# Side-chain replacements in a minibinder against an SRPBCC family protein

This site on an SRPBCC family protein from Lacticaseibacillus paracasei poses a problem of mixed chemistry. Leucines, isoleucines and prolines form a nonpolar surface along a helix and its neighboring loops, with charged and polar groups scattered among them. A binder has to cover that surface without leaving those groups cut off from both water and a partner.

The target sequence: MQDFFTNDLLIHANQNAVMAILANPRKLIEWDPEIQSISEDKHGHRFIILRTNSALNPREQMTISVKKNTVIYHSTGGRVAYDVIFSLITEENGTAVTEQVLLDSASVKGLPVKLLAPIAKHAFMINLTNLATFVERWALMEDGEAK

The starting minibinder, 94 residues long: SKEELLDEISEIFKDFLENKIKKGSLKDFEEFLEEVKKIFKKFGLYDEQVKKALKKFKEAYKEALENDPKLTPEQKKINILQKIFVFIFEYLNQ

The predicted pose of the binder on its target:
């Protein structure tokens, strides 16, 4: 795995709220608008993600690892294999999220990574912003329901 | 060299993504494509295949400025940049 890029964003919600959304791959469709469908394998630990045909990875398989303050998405089966590592730190105003993306060196052999990186970094930042919006609204709905 | 071309193209992409994509008028994108064209010419790689591709991407960008309930205009612009990337990758590796 090689370093590809890193994004950072402060989400105005507590860490448990951010973790609840990130740790549930079925929620990806709520904040990644390129996703057309998500399905599970029979054992419930691999997810098949279908995107638009024009996407870099029109189809990919994803597994997830959840640790104390870290969620790792492991993507294979697409044109590009990659990991996304979300690291969460509680701050006064919410949760600081670091999104680190690593490429599988074998899957990108001959790929112009220097050109791909700025494009992918921007696309992932848009999705990270969508995540923030979704989590913040979700957290407000939970507060309103709790009355 | 191909690597030098990719370095110069990468700088043009970074500038567009950081400074222009939010406003991202058709004129801004045409200027971006003209810079891409100049770099291909500088390295002796501007042929009919590249010319046709740049024309196709200009038309796609024009359509991307229209509203679409599924994707924002910015997301559609990023999709076009991804398609340009795929074209450059395939062209240089053929």
């Amino acid at each position: 795995m090689q370093d590809f890029f890193t994004n950072d964003l402060l989400i105005h919600a507590n860490q448990n709220a951010v973790m609840a959304i990130l740790a549930n791959p079925r929620k990806l469709i709520e904040w990644d608008p390129e996703i057309q469908s998500i399905s599970e394998d029979k054992h419930g630990h691999r997810f098949i993600i279908l995107r638009t045909n024009s996407a870099l990875n029109p189809r990919e398989q994803m597994t997830i690892s959840v640790k104390k303050n870290t969620v790792i998405y492991h993507s294979t089966g697409g044109r590009v294999a990659y990991d996304v590592i979300f690291s969460l730190i509680t701050e006064e105003n919410g949760t600081a999220v670091t999104e680190q993306v690593l490429l599988d060196s074998a899957s990108v052999k001959g790929l112009p990574v220097k050109l791909l990186a700025p494009i992918a970094k921007h696309a992932f930042m848009i999705n990270l912003t969508n995540l923030a919006t979704f989590v913040e609204r979700w957290a407000l709905m939970e507060d309103g329901e709790a009355k | 060299s191909k690597e030098e071309l990719l370095d110069e193209i990468s700088e043009i992409f970074k500038d567009f993504l950081e400074n222009k994509i939010k406003k991202g008028s058709l004129k801004d994108f045409e200027e971006f494509l003209e810079e891409v064209k100049k770099i291909f010419k500088k390295f002796g790689l501007y042929d009919e295949q590249v010319k046709k591709a740049l024309k196709k991407f200009k038309e796609a960008y024009k359509e991307a400025l229209e509203n679409d309930p599924k994707l924002t205009p910015e997301q559609k612009k990023i999709n076009i940049l991804q398609k340009i990337f795929v074209f450059i990758f395939e062209y240089l590796n053929q």

All structures and binding effects described here are predicted by computation, and none is measured.

The binder approaches with helices 1 and 4. Helix 1 lies along target Pro112, Leu115, Pro118 and Ile119, while helix 4 runs from target His122 and Ile126 toward the loop holding target Leu111. Every replacement is in the binder, and each mutant is built on and compared with the running best, initially the starting design.

## Phenylalanine 85 to isoleucine

By the model, this mutant is about as likely to bind as the start, which remains the running best. Phe85, on binder helix 4, touches target Leu111, Pro112, Leu115, Leu116 and Ile119. Isoleucine keeps all but Leu111, and binder Asn79 gains a hydrogen bond to target Glu34. The aromatic ring appears dispensable in this setting.

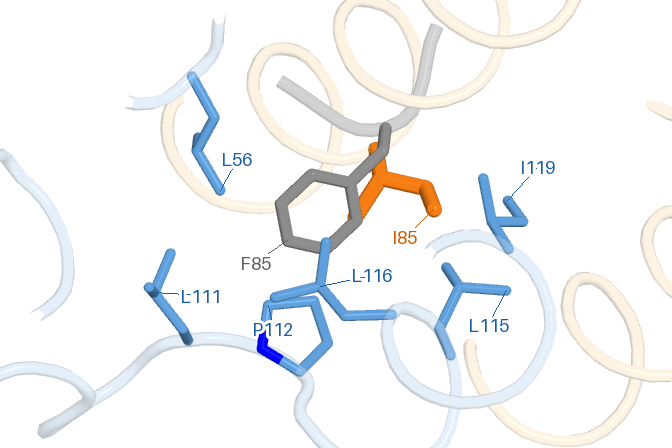
Binder phenylalanine 85 (gray) to isoleucine (orange), with target residues including Leu111, Leu115 and Ile119 in blue. In every panel, a dashed line is a polar contact in that particular model; only those that persist from model to model count as bonds in the text.

## Phenylalanine 13 to methionine, isoleucine 21 to threonine, glutamine 75 to methionine and isoleucine 78 to methionine

Together these make binding less likely in the model, and none is kept. Binder Met13 retains the ring's partners, and Met78 adds target Ile119. However, Thr21 loses a marginal contact with target His122, and binder positions 74 and 75 both leave target Ile126. Uncovering that nonpolar side chain may contribute, although no replacement is tested alone.

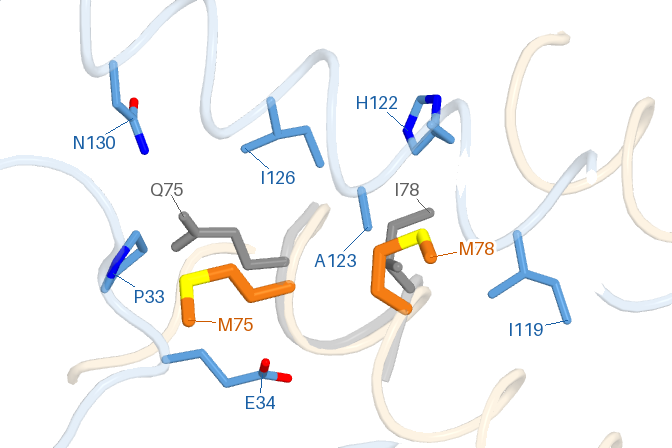
Binder isoleucine 78 and glutamine 75, each to methionine, near target Pro33, His122 and Ile126.

## Phenylalanine 89 to leucine

The modelled likelihood of binding hardly moves, so the running best stands. Near the end of binder helix 4, leucine keeps target Leu111 and exchanges target Gly110 and Pro112 for Arg79. Binder Ser10 also gains a hydrogen bond to the backbone of target Leu115, so gains and losses may cancel.

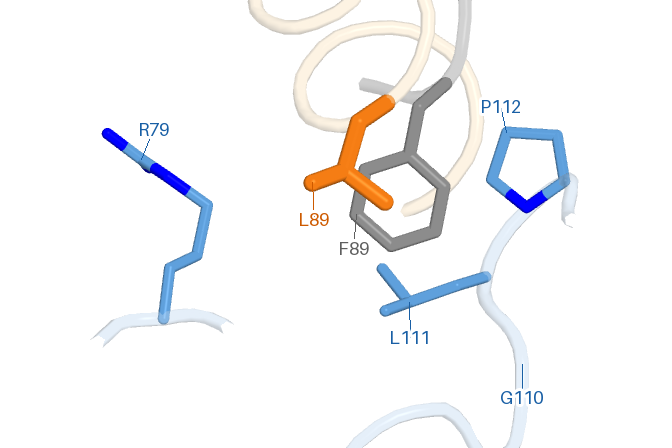
Binder phenylalanine 89 to leucine, beside target Arg79, Gly110, Leu111 and Pro112.

## Phenylalanine 85 to tyrosine

Tyrosine leaves the predicted chance of binding about level and is not carried forward. The ring still meets target Pro112, Leu115, Leu116 and Ile119, and trades Leu111 for Leu56. There seems to be room for a hydroxyl, though it finds no hydrogen bond with the target.

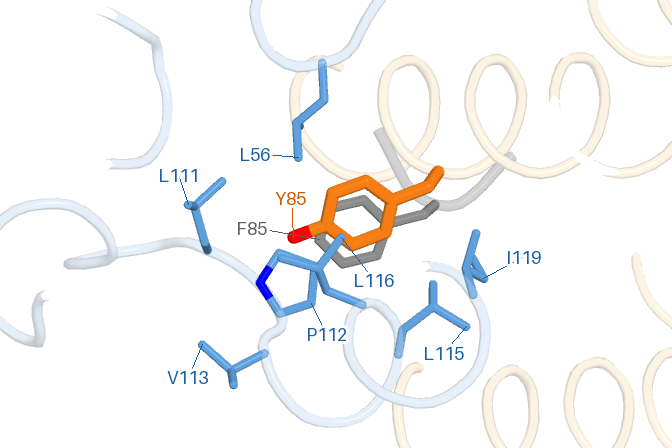
Binder phenylalanine 85 to tyrosine, among target Leu56, Pro112, Leu115 and Leu116.

## Leucine 17 to phenylalanine, lysine 70 to arginine, glutamine 75 to valine and isoleucine 78 to arginine

This mutant is far less likely to bind, by the model, and is dropped. It cannot be placed reliably on the target, so its contacts are unknown. Previously, binder Leu17 and Ile78 both rest against target His122. A bulky ring and a long, charged arginine could crowd that part of the target helix, but this is conjecture.

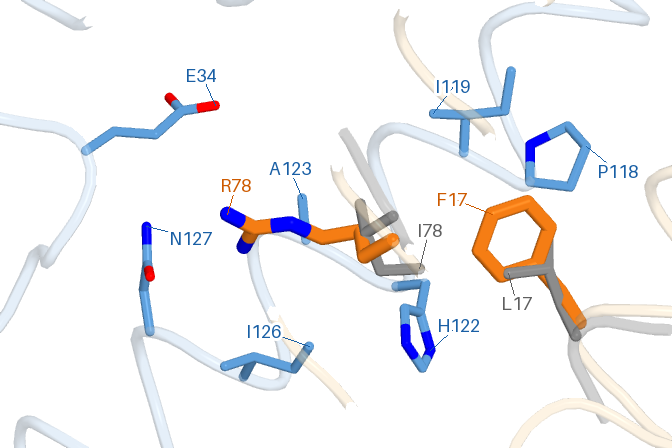
Binder isoleucine 78 to arginine and leucine 17 to phenylalanine, with target Pro118, His122 and Ala123.

## Isoleucine 78 to serine and phenylalanine 89 to isoleucine

The model finds this pair far more likely to bind, and the mutant becomes the running best. Binder Ile78 sits against target His122 and Ala123, whereas serine only grazes them. Binder Ile89 keeps just target Pro112. Binder Glu74 loses its hydrogen bond to target His122, while binder Ser10 gains one to the backbone of target Leu115.

These mostly lost contacts do not explain so large a gain. Smaller side chains may let helix 4 settle more comfortably, but neither replacement can take the credit alone.

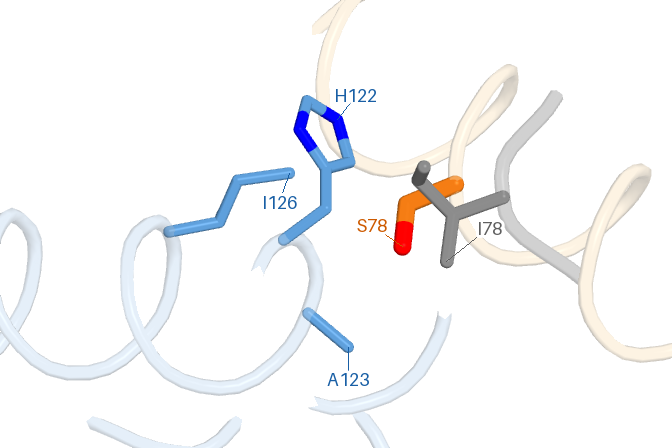
Binder isoleucine 78 to serine, facing target His122, Ala123 and Ile126.

## Leucine 17 to methionine and phenylalanine 85 to glutamate

Binding becomes far less likely in the prediction, and the running best is unchanged. Binder Met17 keeps leucine's partners. Glu85 forms a hydrogen bond to the backbone of target Leu116 but gives up target Leu56 and Pro112. Stripping water from a carboxylate among leucines may cost more than the bond repays in this particular design, and methionine's flexibility could also count.

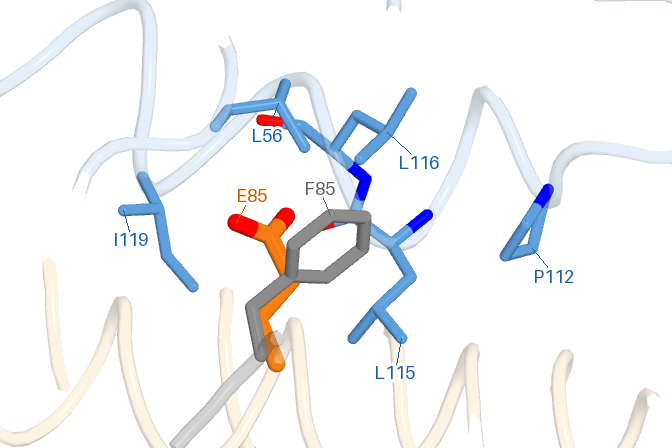
Binder phenylalanine 85 to glutamate, with target Leu56, Pro112 and Leu116.

## Serine 10 to alanine

The model sees essentially the same likelihood of binding, and serine stays. On binder helix 1, alanine still fits against target Lys114 and Leu115 but has no hydroxyl to bond with the latter's backbone. That bond seems to add little, perhaps because water serves equally well.

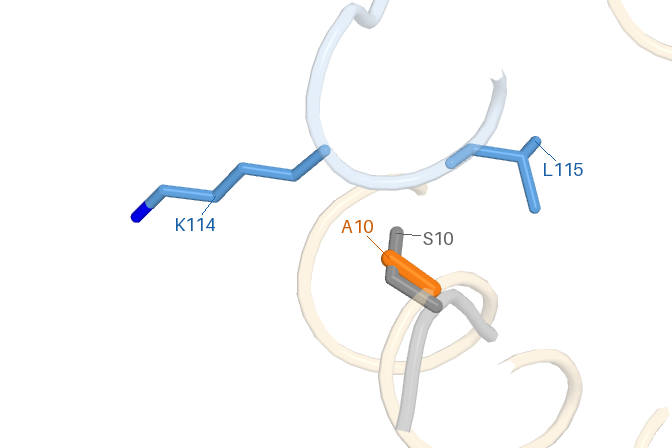
Binder serine 10 to alanine, against target Lys114 and Leu115.

## Serine 10 to glutamate and phenylalanine 85 to leucine

With both replacements, the design is predicted to be far less likely to bind and is set aside. Binder Glu10 loses serine's hydrogen bond and brings a longer, charged group against target Leu115. Binder Leu85 holds target Leu116 and Ile119 but releases Leu56, Pro112 and Leu115. Crowding at position 10, thinner packing at 85, or both could be responsible.

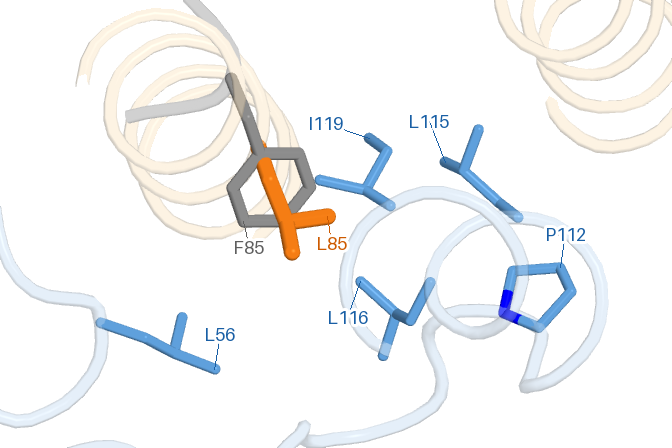
Binder phenylalanine 85 to leucine, near target Pro112, Leu115, Leu116 and Ile119.

## Isoleucine 9 to methionine, asparagine 79 to arginine, lysine 83 to asparagine and valine 86 to glutamine

The computed chance of binding falls sharply, and all four are discarded. Binder Met9 still reaches target Leu115, but the new arginine finds no lasting partner, and binder Asn83 and Gln86 only brush target Ser54. Binder Ser10 also loses its hydrogen bond to the target backbone. These modest changes do not clearly account for the size of the drop.

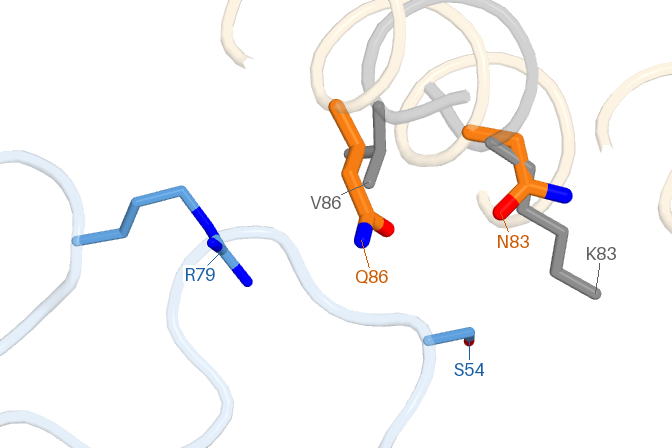
Binder valine 86 to glutamine and lysine 83 to asparagine, beside target Ser54 and Arg79.

## Leucine 17 to isoleucine

This single replacement makes binding more likely, by the model, and joins the running best. Both isomers reach from binder helix 1 to target Pro118, Ile119 and His122. Isoleucine branches closer to the backbone and may fit that surface better. Binder Asn79 also gains a hydrogen bond to target Glu34, suggesting a small adjustment across the interface.

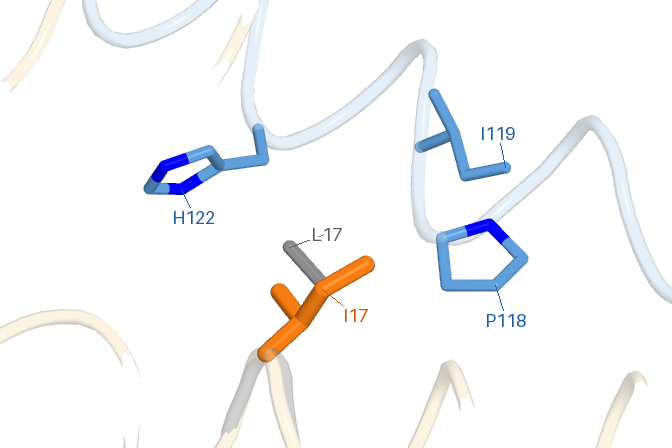
Binder leucine 17 to isoleucine, against target Pro118, Ile119 and His122.

## Aspartate 7 to proline, serine 10 to alanine, glutamine 75 to tryptophan and phenylalanine 85 to glutamate

The model rates this mutant more likely to bind, and all four replacements are carried forward. Binder Trp75 gives up glutamine's hydrogen bond to target Asn130 and spreads across target Pro33, Glu34 and Ile126. Binder Pro7 has no stable contact, Ala10 keeps serine's packing, and Glu85 again bonds to the backbone of target Leu116. Binder Gln82 now meets target Ile119.

The broad indole is a plausible contributor, since Ala10 alone is neutral and Glu85 appears earlier in a much poorer mutant. The combination does not isolate it, however.

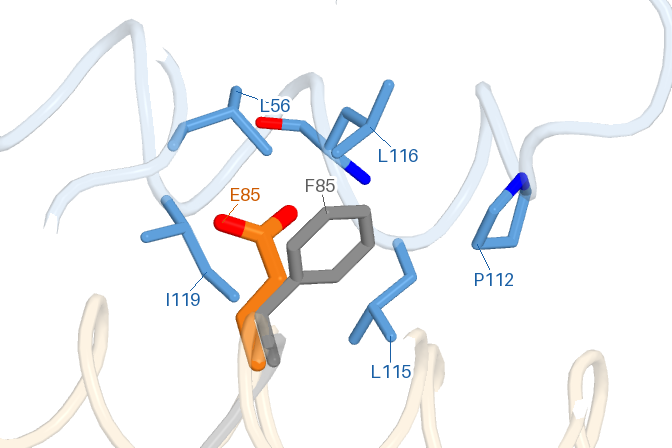
Binder phenylalanine 85 to glutamate, among target Leu115, Leu116 and Ile119.

## Tryptophan 75 to glutamate and serine 78 to leucine

Predicted binding is far less likely with this pair, so the running best holds. Binder Glu75 keeps target Ile126 but loses Pro33 and Glu34, and the latter's like charge may repel it. Binder Leu78 restores bulk against target His122 and Ala123. Binder Glu74 regains its hydrogen bond to target His122, which evidently does not compensate.

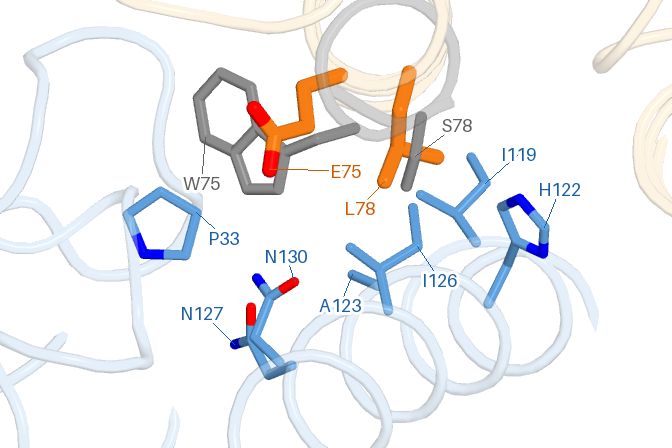
Binder tryptophan 75 to glutamate and serine 78 to leucine, with target Pro33, His122 and Ile126.

## Alanine 10 to serine and tryptophan 75 to glutamine

Restoring these two starting residues leaves the design far less likely to bind in the model, and neither is kept. No dependable bound arrangement emerges. Because serine and alanine are interchangeable at position 10 in an earlier design, the likelier cause is removing the indole from target Pro33, Glu34 and Ile126. A binder carrying Pro7 and Glu85 may rely heavily on that packing.

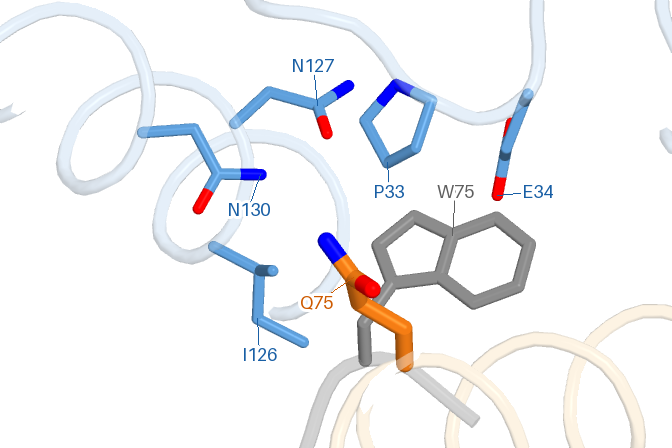
Binder tryptophan 75 to glutamine, near target Pro33, Glu34 and Ile126.

## Leucine 6 to valine and lysine 83 to glutamine

This mutant is less likely to bind, according to the model, and is not retained. Binder Val6 still touches target Pro112, and binder Gln83 still touches target Ser54. On target Leu115, binder Ile88 takes over from Ile9. The contacts offer little explanation, though valine's lower helix propensity or the lost positive charge could matter.

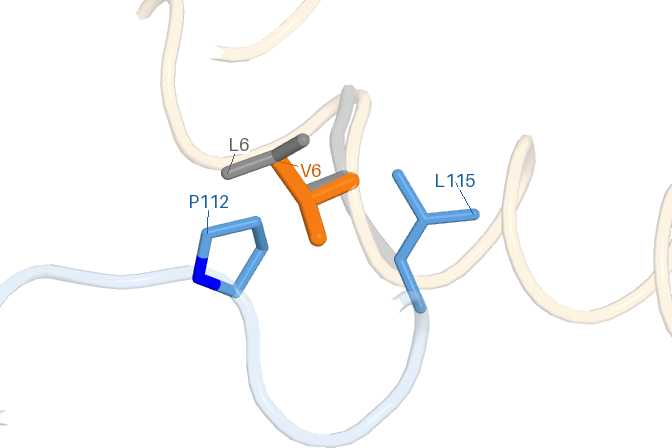
Binder leucine 6 to valine, beside target Pro112 and Leu115.

## Isoleucine 17 to histidine and glutamine 82 to histidine

The two histidines make modelled binding far less likely, and the running best stays. The model cannot settle on a complex. In the running best, binder Ile17 and Gln82 both lie against target Ile119, so rigid, polar rings may suit neither the shape nor the chemistry there.

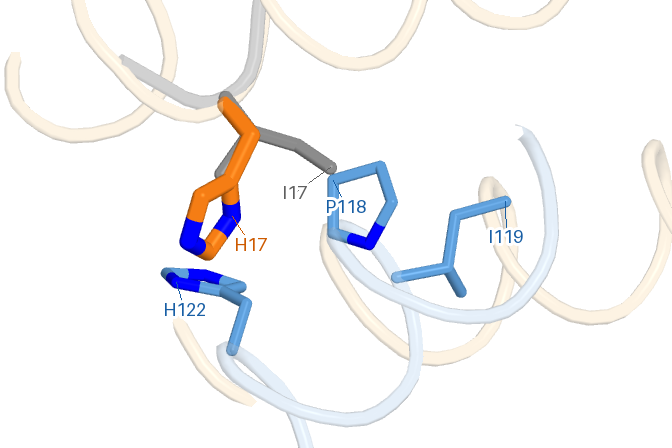
Binder isoleucine 17 to histidine, with the mutant laid onto the earlier design's pose beside target Pro118, Ile119 and His122.

## Valine 86 to tyrosine

By the model, tyrosine makes binding far less likely, so valine remains. Binder Val86 touches target Leu56, and tyrosine adds target Ala55 and a hydrogen bond to the Leu56 backbone. Meanwhile, binder Ala10 loses target Lys114, and binder Lys14 loses target Pro118. The larger ring on helix 4 may lever helix 1 away, outweighing its local gains.

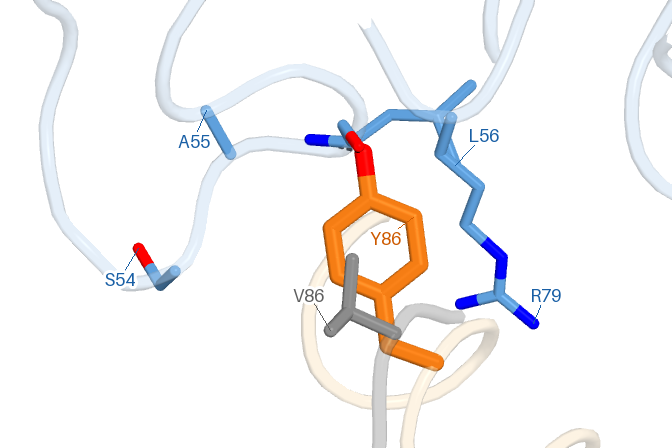
Binder valine 86 to tyrosine, with target Ser54, Ala55, Leu56 and Arg79.

## Isoleucine 9 to valine and alanine 10 to valine

The predicted likelihood of binding drops steeply, and the pair is rejected. Binder Val9 scarcely reaches target Leu115, while binder Val10 keeps alanine's partners, target Lys114 and Leu115. The pair may remove useful bulk at one position and crowd the next, and adjacent valines may also weaken the helix.

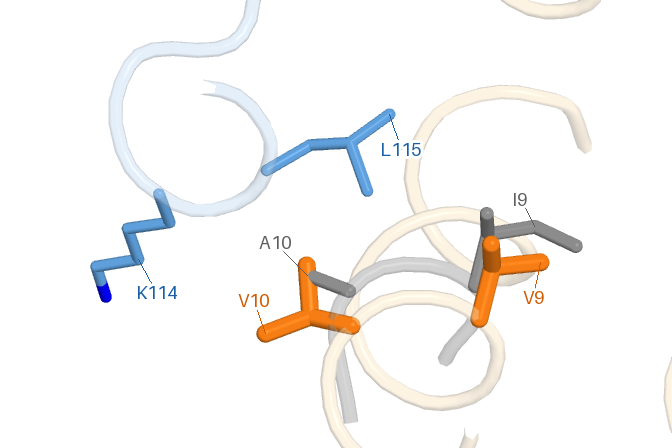
Binder alanine 10 and isoleucine 9, each to valine, against target Lys114 and Leu115.

## The final design and what the target wants

The overall best carries aspartate 7 to proline, serine 10 to alanine, leucine 17 to isoleucine, glutamine 75 to tryptophan, isoleucine 78 to serine, phenylalanine 85 to glutamate and phenylalanine 89 to isoleucine. By the model, it is far more likely to bind than the start, and its interface is predicted with confidence.

Its sequence: SKEELLPEIAEIFKDFIENKIKKGSLKDFEEFLEEVKKIFKKFGLYDEQVKKALKKFKEAYKEALENDPKLTPEWKKSNILQKIEVFIIEYLNQ

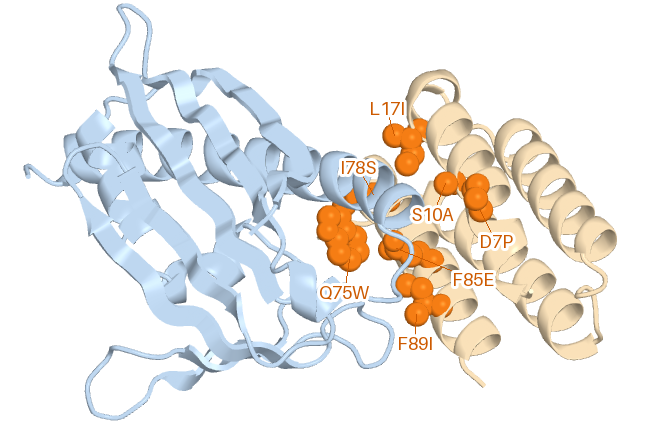
The final complex, with the target pale blue, the binder pale orange and side chains that differ from the start as orange spheres.

The predictions favor a nonpolar face on binder helix 1, where Leu6, Ile9, Phe13, Ile17 and Ile21 cover the target from Pro112 to His122. Isoleucine at 17 is the only gain shown by a single replacement. Position 10 appears to need a small residue, either alanine or serine.

On binder helix 4, they favor a broad aromatic at 75 over target Pro33 and Ile126, and a small residue at 78 together with isoleucine at 89, all inferred from combined replacements. Position 86 does better with compact valine than with tyrosine. Position 85 accepts phenylalanine, tyrosine or isoleucine in the starting design, while glutamate's fate depends on the accompanying replacements. Polar partners complete the interface, with binder Asn79 hydrogen-bonded to target Glu34 and binder Glu90 in a salt bridge with target Arg79.

The predictions disfavor mutants that add bulk at binder positions 10, 78 or 86, put rings at 17, shorten 6 or 9, or remove the tryptophan at 75. An extra contact or hydrogen bond is no reason to keep a replacement that loosens the packing along the target helix.